# Reading the interface between an antibody Fv and an SH3 domain-containing protein

The target, an SH3 domain-containing protein from Ascaridoidea (possibly just one domain of it): MTQVRAVYEFEAQPNSGELSISVDEVLTVLREGIEGGWLEGRNSRGQLGLFPESYVVKIDPTAAAPVCVFSFFLFDQKLLLK

The starting Fv: VH: EVQLVESGGGLVQPGGSLRLSCAASEIISDKATLRWVRQAPGKGLEWVSDIIGNRAKYYADSVKGRFSISRDNSKNTMYLQMSDLRAEDTAVYYCARLEYIDDYLKEVWGQGTTVTVSS VL: DIQMTQSPASLSASVGDRVTISCQASQDVDEEVNWYQHKPGRAPKLLIFDASNLQTGVPSRFSGSGSGTHFTLTISSLQPEDIATYYCLQYRRSPVTFGGGTKVEIK

The predicted pose of the binder on its target:
Amino acid sequence: MTQVRAVYEFEAQPNSGELSISVDEVLTVLREGIEGGWLEGRNSRGQLGLFPESYVVKIDPTAAAPVCVFSFFLFDQKLLLK
Amino acid sequence: EVQLVESGGGLVQPGGSLRLSCAASEIISDKATLRWVRQAPGKGLEWVSDIIGNRAKYYADSVKGRFSISRDNSKNTMYLQMSDLRAEDTAVYYCARLEYIDDYLKEVWGQGTTVTVSS
Amino acid sequence: DIQMTQSPASLSASVGDRVTISCQASQDVDEEVNWYQHKPGRAPKLLIFDASNLQTGVPSRFSGSGSGTHFTLTISSLQPEDIATYYCLQYRRSPVTFGGGTKVEIK
């Protein structure tokens, strides 16, 4: 699944189908090609909705994950450092 | 379990209009995708339109500018307003509701309503 | 638009046979392919979602696999009630597109 990282905060309107996103949040893209510059995606809590495609950047799946010597080792299994 | 019932199909002349309804038995989340799919006689399934919440509306190229999808949450009903109808719009029209809850897809279909556009 | 090409267009097999239907996407669709069973006079029925997940209430003889551009639906042991037309669908990019369908019959 294609993933994106939020670079701006977006607050959903009530009853809109939109999904609020926070800066640095990682989301899974579900549908692209939506008129008006939207993406349909899912956050890490399983919530779905629309957010502006211009507010996120794609995460390159071929890029090596950065090694972070100051991160807590066990806070995210997907980001575990050796 | 939610049930969906389509209505509003019928016989219409080319250039005419119809409004299809898809009524749900329960409240539909604004996170659910509501979908129209059609099947013309002797043809396969064709996606027509999706709506999510009150903002995101999507259309197949073949119907853009002629069809308009909407929903009325107070009635738990989705609509497809069809205008400038053509013979190729003759089909059985199905509505569906799709929603991911956690990791599971909840998907329900109506039984269809028939639209016939006389050539 | 992303085109979904199904093969074969039709097939005939005996009860108990293993049946495999394939679907090829014209562009990468990740795992965002669903499989549907459609019988005349009935609504379409979701069998497999997101390439490989079996829908609740669907018999375990149905399975799906694939990612990217090539996807398969397999019926491990064909039953008489499996006579239908089967469709793949991609929803990775609007417009949502179905494959052309595969009609399955019993010999």
């Amino acid at each position: 699944m294609t993933q994106v990282r939020a670079v701006y905060e977006f607050e959903a309107q009530p009853n809109s189908g939109e999904l609020s996103i926070s800066v640095d949040e990682v989301l899974t893209v579900l549908r692209e090609g939506i008129e008006g510059g939207w993406l349909e995606g899912r956050n890490s809590r399983g919530q779905l909705g629309l957010f502006p495609e211009s507010y996120v950047v794609k995460i390159d799946p071929t890029a090596a994950a950065p090694v972070c010597v100051f991160s807590f080792f066990l806070f995210d299994q997907k980001l575990l450092l050796k | 379990e939610v049930q969906l019932v389509e209505s509003g199909g019928g016989l219409v002349q080319p250039g005419g209009s119809l409004r299809l309804s898809c009524a749900a038995s329960e409240i539909i989340s604004d996170k659910a995708t509501l979908r129209w799919v059609r099947q013309a006689p002797g043809k396969g399934l064709e996606w027509v339109s999706d709506i999510i919440g009150n903002r995101a509306k999507y259309y197949a190229d073949s119907v853009k500018g002629r069809f308009s999808i909407s929903r009325d949450n107070s009635k738990n009903t989705m609509y497809l307003q069809m205008s400038d109808l053509r013979a190729e719009d003759t089909a059985v029209y199905y509505c569906a509701r799709l929603e991911y809850i956690d990791d599971y897809l909840k998907e329900v279909w109506g039984q269809g309503t028939t639209v016939t556009v006389s050539s | 638009d992303i085109q979904m090409t199904q093969s074969p267009a039709s097939l005939s097999a005996s009860v108990g046979d293993r049946v495999t239907i394939s679907c090829q996407a014209s562009q990468d669709v990740d795992e965002e392919v669903n499989w549907y069973q459609h019988k005349p006079g009935r609504a379409p029925k979701l069998l497999i979602f997101d390439a490989s997940n079996l829908q609740t209430g669907v018999p375990s003889r149905f399975s799906g696999s694939g990612s990217g551009t090539h996807f398969t639906l397999t019926i491990s042991s064909l039953q008489p009630e499996d006579i239908a037309t089967y469709y793949c669908l991609q929803y990775r990019r609007s417009p949502v597109t179905f494959g052309g369908g595969t009609k399955v019959e019993i010999k």

Numbering is sequential along each chain. Binder residues are marked VH or VL; all others belong to the target.

The site spanned strands carrying Leu30, Arg31, Trp38, Glu40, Arg42, Leu48 and Leu50, the loops around Asn15–Glu18 and Glu32–Glu35, and the N-terminus. Initially, VH Asp50 paired with Arg31, VH Arg55 with Glu18, and VL Arg92 and VL Arg93 with Glu32.

All structures and outcomes here were computed, and none was tested experimentally. Each variant was built on, and compared with, the best design so far, called the baseline.

## VH D102N and VL S94Q

With VH D102N and VL S94Q, the binder appeared in prediction to bind less tightly. VH Asp102 in CDR-H3 had no steady contact, while VL Ser94 in CDR-L3 shared a backbone hydrogen bond with Glu32. Glutamine may have been too long there, but the variant could not be placed reliably, leaving the cause open.

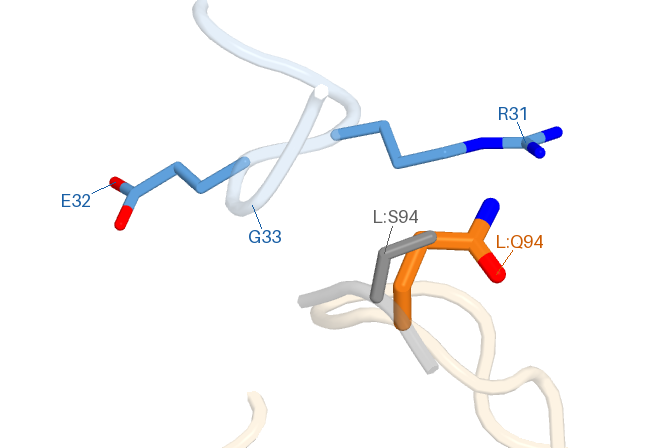
VL S94Q near target Arg31, Glu32 and Gly33, with the old side chain gray, the new one orange and the target blue. Dashes in these pictures mark polar contacts in a single prediction; the discussion ignores those that don't recur across predictions.

## VH R55W and VL R92H

Carrying VH R55W and VL R92H, the binder was expected to attach less firmly. VH Arg55 in CDR-H2 had lain against Trp38 and paired with Glu18; VL Arg92 in CDR-L3 had engaged Thr2 and Glu32. No dependable complex emerged. Neither tryptophan nor mostly neutral histidine would be likely to preserve those salt bridges.

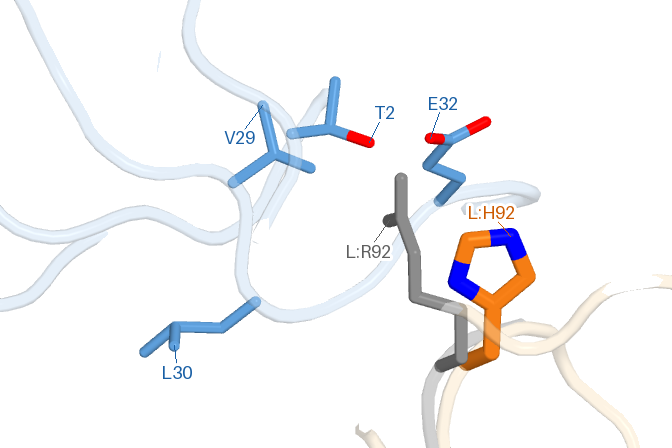
VL R92H near target Thr2, Leu30 and Glu32.

## VL E32L and VL R93D

The variant with VL E32L and VL R93D was likely tighter, according to the prediction, and became the baseline. In CDR-L1, VL Glu32 had touched Met1 and Leu30; leucine kept the Leu30 contact, plausibly a better match for that nonpolar side chain. VL Asp93 gave up arginine's salt bridge to target Glu32 and only grazed Leu30 and Arg31. Meanwhile, Arg42 switched partners from VH Asp103 to VL Asp50. Neither change was tested alone.

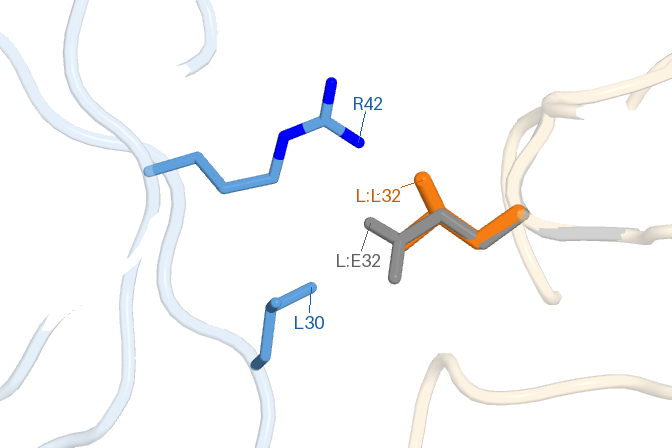
VL E32L near target Leu30 and Arg42.

## VH G53M, VH A56I and VH Y58G

Against the baseline, VH G53M, VH A56I and VH Y58G sharply lowered predicted affinity. In CDR-H2, VH Gly53 had skimmed Ser16 and Gly17, and VH Ala56 had touched Ile34 and Leu50. VH Tyr58 had rested on Arg31 and Ile34 and hydrogen-bonded to Glu40. The variant's placement was uncertain, but enlarging the small residues may have caused crowding, while glycine offered nothing to replace the ring.

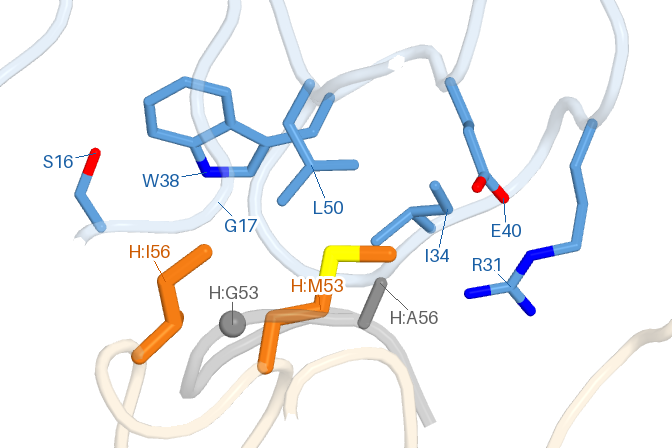
VH G53M and VH A56I near target Ser16, Gly17, Ile34 and Leu50.

## VH Y58R and VH Y100R

With VH Y58R and VH Y100R, the modelled binder appeared to bind much less tightly. VH Tyr58 had leaned on Arg31, and VH Tyr100 in CDR-H3 on Arg42 and Leu48. Both changes put positive charge near a target arginine, so repulsion was plausible, though no trustworthy pose confirmed it.

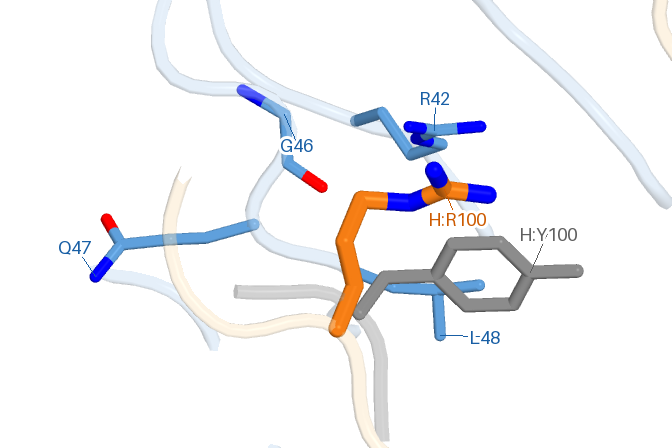
VH Y100R near target Arg42 and Leu48.

## VH D30E and VH G53K

Carrying VH D30E and VH G53K, the binder was predicted to attach far less firmly. VH Asp30 in CDR-H1 had hydrogen-bonded to the backbone of Asn15, Ser16 and Gly17, with VH Gly53 beside the same loop. The new arrangement was unresolved. Glutamate's extra carbon could have misplaced the carboxylate, or lysine could have lacked room.

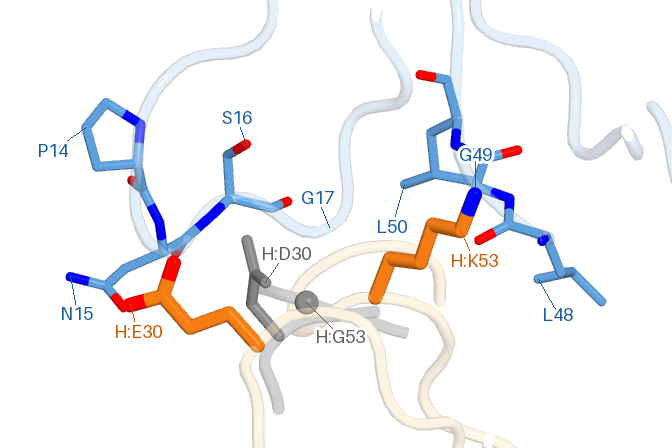
VH D30E and VH G53K near target Asn15, Ser16 and Gly17.

## VH D30R, VH R55F and VL Y91R

The variant combining VH D30R, VH R55F and VL Y91R was computed to be much looser, with no convincing pose. The changes removed the VH Asp30 carboxylate, the charge that VH Arg55 offered Glu18, and the CDR-L3 tyrosine that had hydrogen-bonded to Arg42. Any of these losses could have mattered, as could repulsion between VL Arg91 and Arg42.

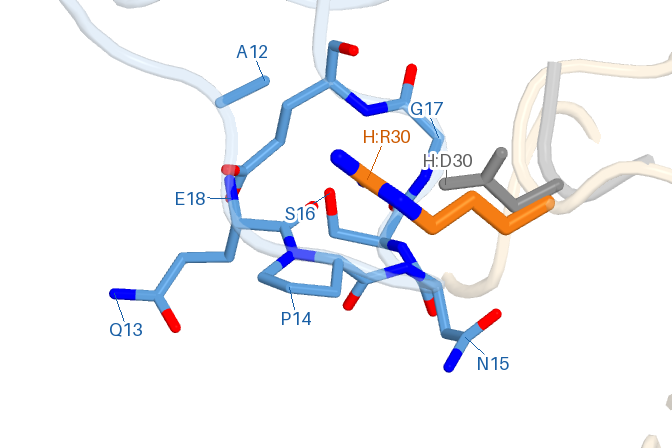
VH D30R near target Asn15, Ser16, Gly17 and Glu18.

## VL E31S and VL S94E

Relative to the baseline, VL E31S and VL S94E greatly reduced expected affinity. VL Glu31 in CDR-L1 had only brushed Met1, and VL Ser94 now sat against Arg31. Glutamate might have seemed a natural partner for that arginine, yet no reliable complex formed. The contacts did not explain the size of the drop.

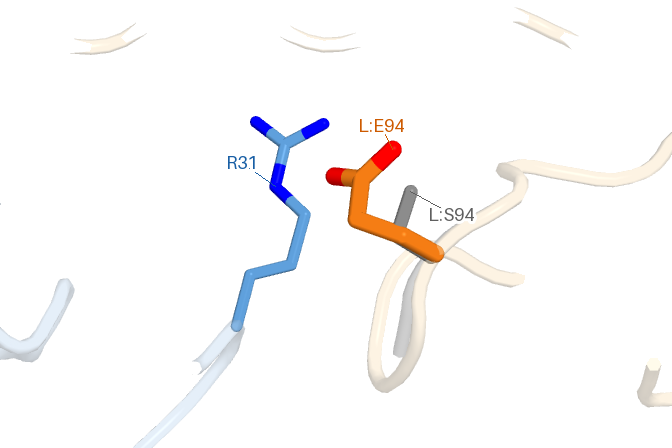
VL S94E near target Arg31.

## VH D102Y and VL S94W

With VH D102Y and VL S94W, the binder appeared, as modelled, to bind far less tightly. VH Asp102 had acquired a backbone hydrogen bond with Arg45, and VL Ser94 lay against Arg31. The variant's position was indeterminate; large rings may not have fitted where small polar residues had approached so closely.

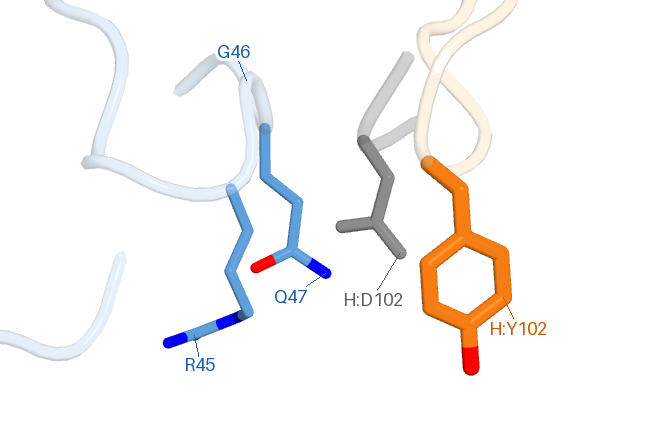
VH D102Y near target Arg45, Gly46 and Gln47.

## VH Y58D and VL R92K

Carrying VH Y58D and VL R92K, the binder was predicted to attach much more firmly, making this the new baseline. The pose shifted. VH Asp58 traded tyrosine's contacts for a salt bridge with Arg31, despite lying near the like-charged Glu35. VL Arg92 had been bonding to Thr2 and the Leu30 backbone; lysine kept Thr2 and restored the salt bridge and backbone bond with Glu32. VH Ile52 also settled against Arg31 and Ile34. Better charge pairing probably helped, though both changes arrived together.

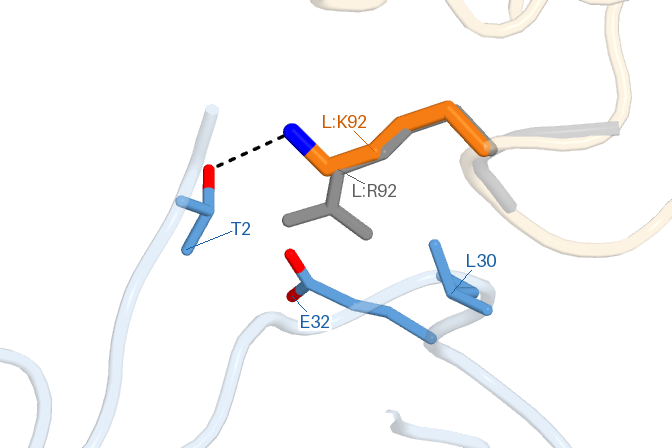
VL R92K near target Thr2, Leu30 and Glu32.

## VH D58K and VH Y100H

The variant with VH D58K and VH Y100H was likely far looser by computation, and could not be positioned with confidence. Lysine reversed the charge that had paired with Arg31, while histidine offered Leu48 a smaller, more polar ring than tyrosine. Nearby Glu35 apparently did not compensate.

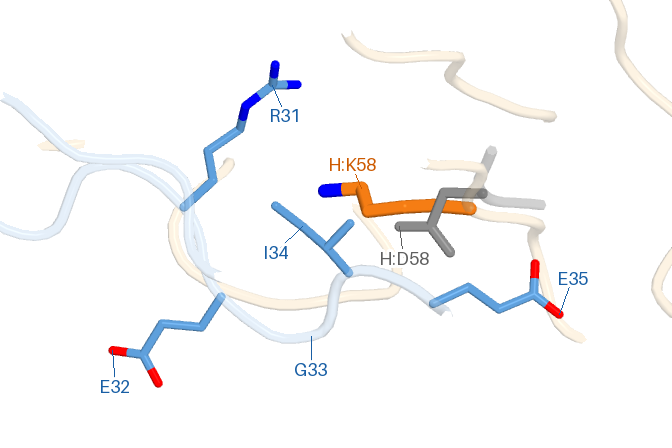
VH D58K near target Arg31, Ile34 and Glu35.

## VH D50Y, VH G53Y and VL S94T

Measured against the baseline's prediction, VH D50Y, VH G53Y and VL S94T cut expected affinity steeply. VH Asp50 in CDR-H2 had formed a salt bridge with Arg31, VH Gly53 had bordered Ser16 and Gly17, and VL Ser94 had bonded to Arg31 and the Glu32 backbone. No credible pose remained. Lost charge or added bulk could have been responsible, so the conservative threonine could not be judged separately.

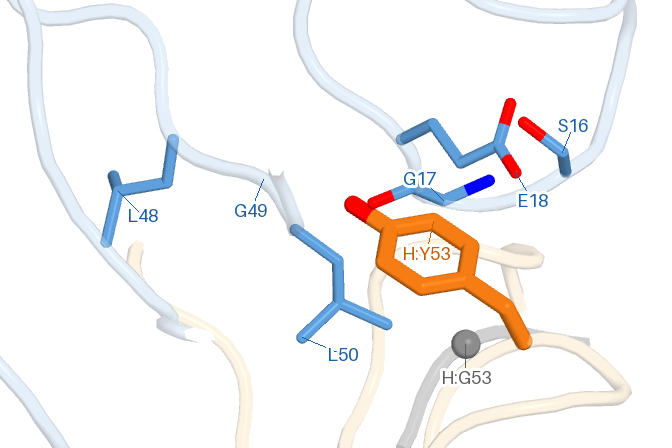
VH G53Y near target Ser16, Gly17 and Glu18.

## VL L32F and VL S94F

With VL L32F and VL S94F, the binder appeared in the model to bind much less tightly. VL Leu32 had nestled against Met1 and Leu30, and VL Ser94 against Gly33. The geometry was uncertain, but either ring may have been too large, and phenylalanine could not reproduce a side-chain hydrogen bond to Arg31.

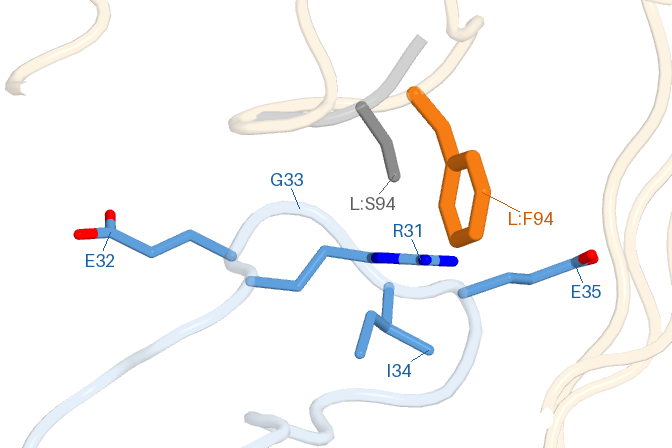
VL S94F near target Arg31, Glu32 and Gly33.

## VL N53T, VL Y91E and VL S94N

Carrying VL N53T, VL Y91E and VL S94N, the binder was expected to attach about as firmly, so the baseline stayed. VL position 53 in CDR-L2 made no steady contact either way. VL Glu91 turned tyrosine's glancing contact with Arg31 into a salt bridge and a backbone hydrogen bond. VL Asn94 retained serine's bonds and reached Ile34. However, VH Asp58 lost its Arg31 salt bridge, perhaps offsetting the gains.

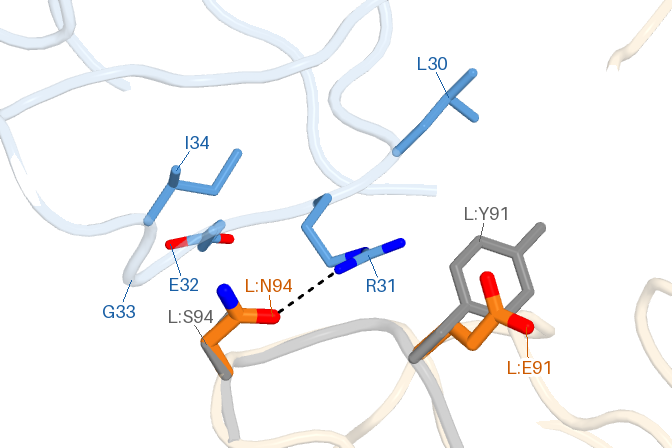
VL S94N and VL Y91E near target Arg31, Glu32 and Ile34.

## VL Y91E, VL D93K and VL S94N

The variant with VL Y91E, VL D93K and VL S94N was predicted to be tighter, and became the baseline. VL Glu91 again paired with Arg31, VL Asn94 reached Ile34, and VH Asp58 exchanged Arg31 for the Glu35 backbone. VL Lys93 lay against Glu32 without a salt bridge, but removed the like-charge pairing that aspartate had created. That relief probably explained the gain, since the preceding variant otherwise differed only at the non-contacting VL position 53.

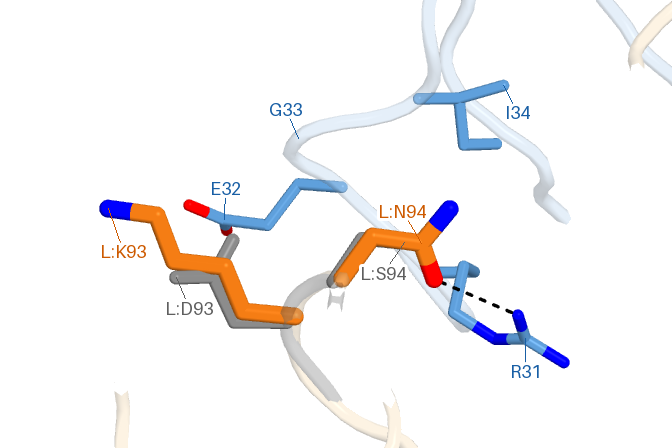
VL S94N and VL D93K near target Arg31, Glu32, Gly33 and Ile34.

## VH D58Q and VL K93L

Compared with the baseline, VH D58Q and VL K93L lowered computed affinity substantially. VH Gln58 bonded to Arg31 and touched Ile34, but lost aspartate's hold on the Glu35 backbone. VL Leu93 still touched Glu32, without a complementary charge. Farther away, VH Asn54 lost its backbone contacts with Asn15 and Ser16. The new contacts apparently did not make up for these losses.

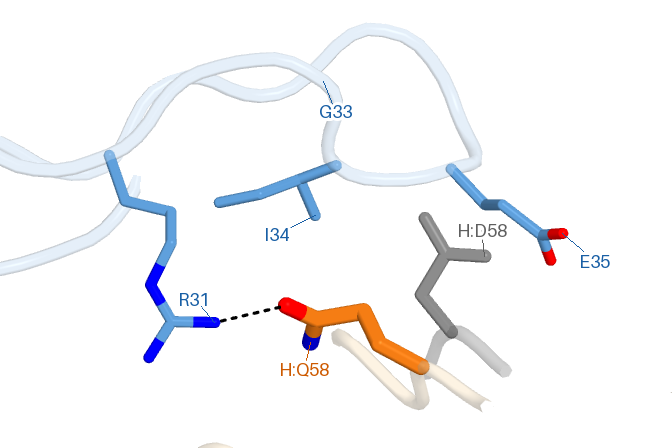
VH D58Q near target Arg31, Ile34 and Glu35.

## VL K92R and VL K93R

With VL K92R and VL K93R, the binder appeared in prediction to bind about as tightly, and the baseline was retained. VL Arg92 kept lysine's contacts but approached the target's positive Lys58. VL Arg93 added a salt bridge with Glu32, while VH Lys31 and VH Asn54 lost bonds to the Asn15–Glu18 loop. Positive charge seemed to matter more here than which residue supplied it.

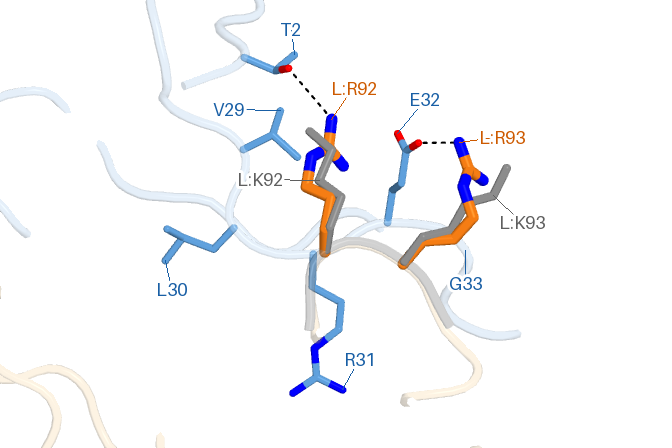
VL K92R and VL K93R near target Thr2 and Glu32.

## The final design

The best design carried VH Y58D with VL E32L, Y91E, R92K, R93K and S94N. Its interface was modelled confidently, and its predicted binding was far stronger than the starting Fv's.

Final sequence: VH: EVQLVESGGGLVQPGGSLRLSCAASEIISDKATLRWVRQAPGKGLEWVSDIIGNRAKDYADSVKGRFSISRDNSKNTMYLQMSDLRAEDTAVYYCARLEYIDDYLKEVWGQGTTVTVSS VL: DIQMTQSPASLSASVGDRVTISCQASQDVDELVNWYQHKPGRAPKLLIFDASNLQTGVPSRFSGSGSGTHFTLTISSLQPEDIATYYCLQEKKNPVTFGGGTKVEIK

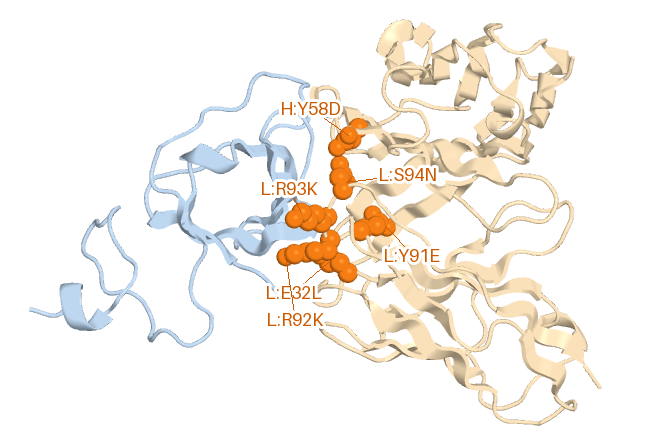
The final complex, with the target pale blue, the binder pale orange and side chains differing from the start as orange spheres.

## What the target wants from a binder

The predictions favored acidic partners for Arg31, at VH 50 and VL 91, and lysine or arginine beside Glu32, at VL 92 and VL 93. They also favored aspartate at VH 58, which finally bonded to the Glu35 backbone, and a compact polar residue, serine or asparagine, at VL 94.

Around that core, the preferred design held the Asn15–Glu18 loop through hydrogen bonds from VH Asp30, VH Lys31 and VH Asn54, and a salt bridge from VH Arg55. Nonpolar contacts came from VL Leu32 on Met1 and Leu30, VH Ile52 on Ile34 and Leu50, and VH Tyr100 on Leu48.

The predictions disfavored variants with bulk at VH 53, long or aromatic side chains at VL 94, positive charge at VH 58, or no arginine at VH 55. Because every variant combined changes, these preferences remained inferences about individual positions.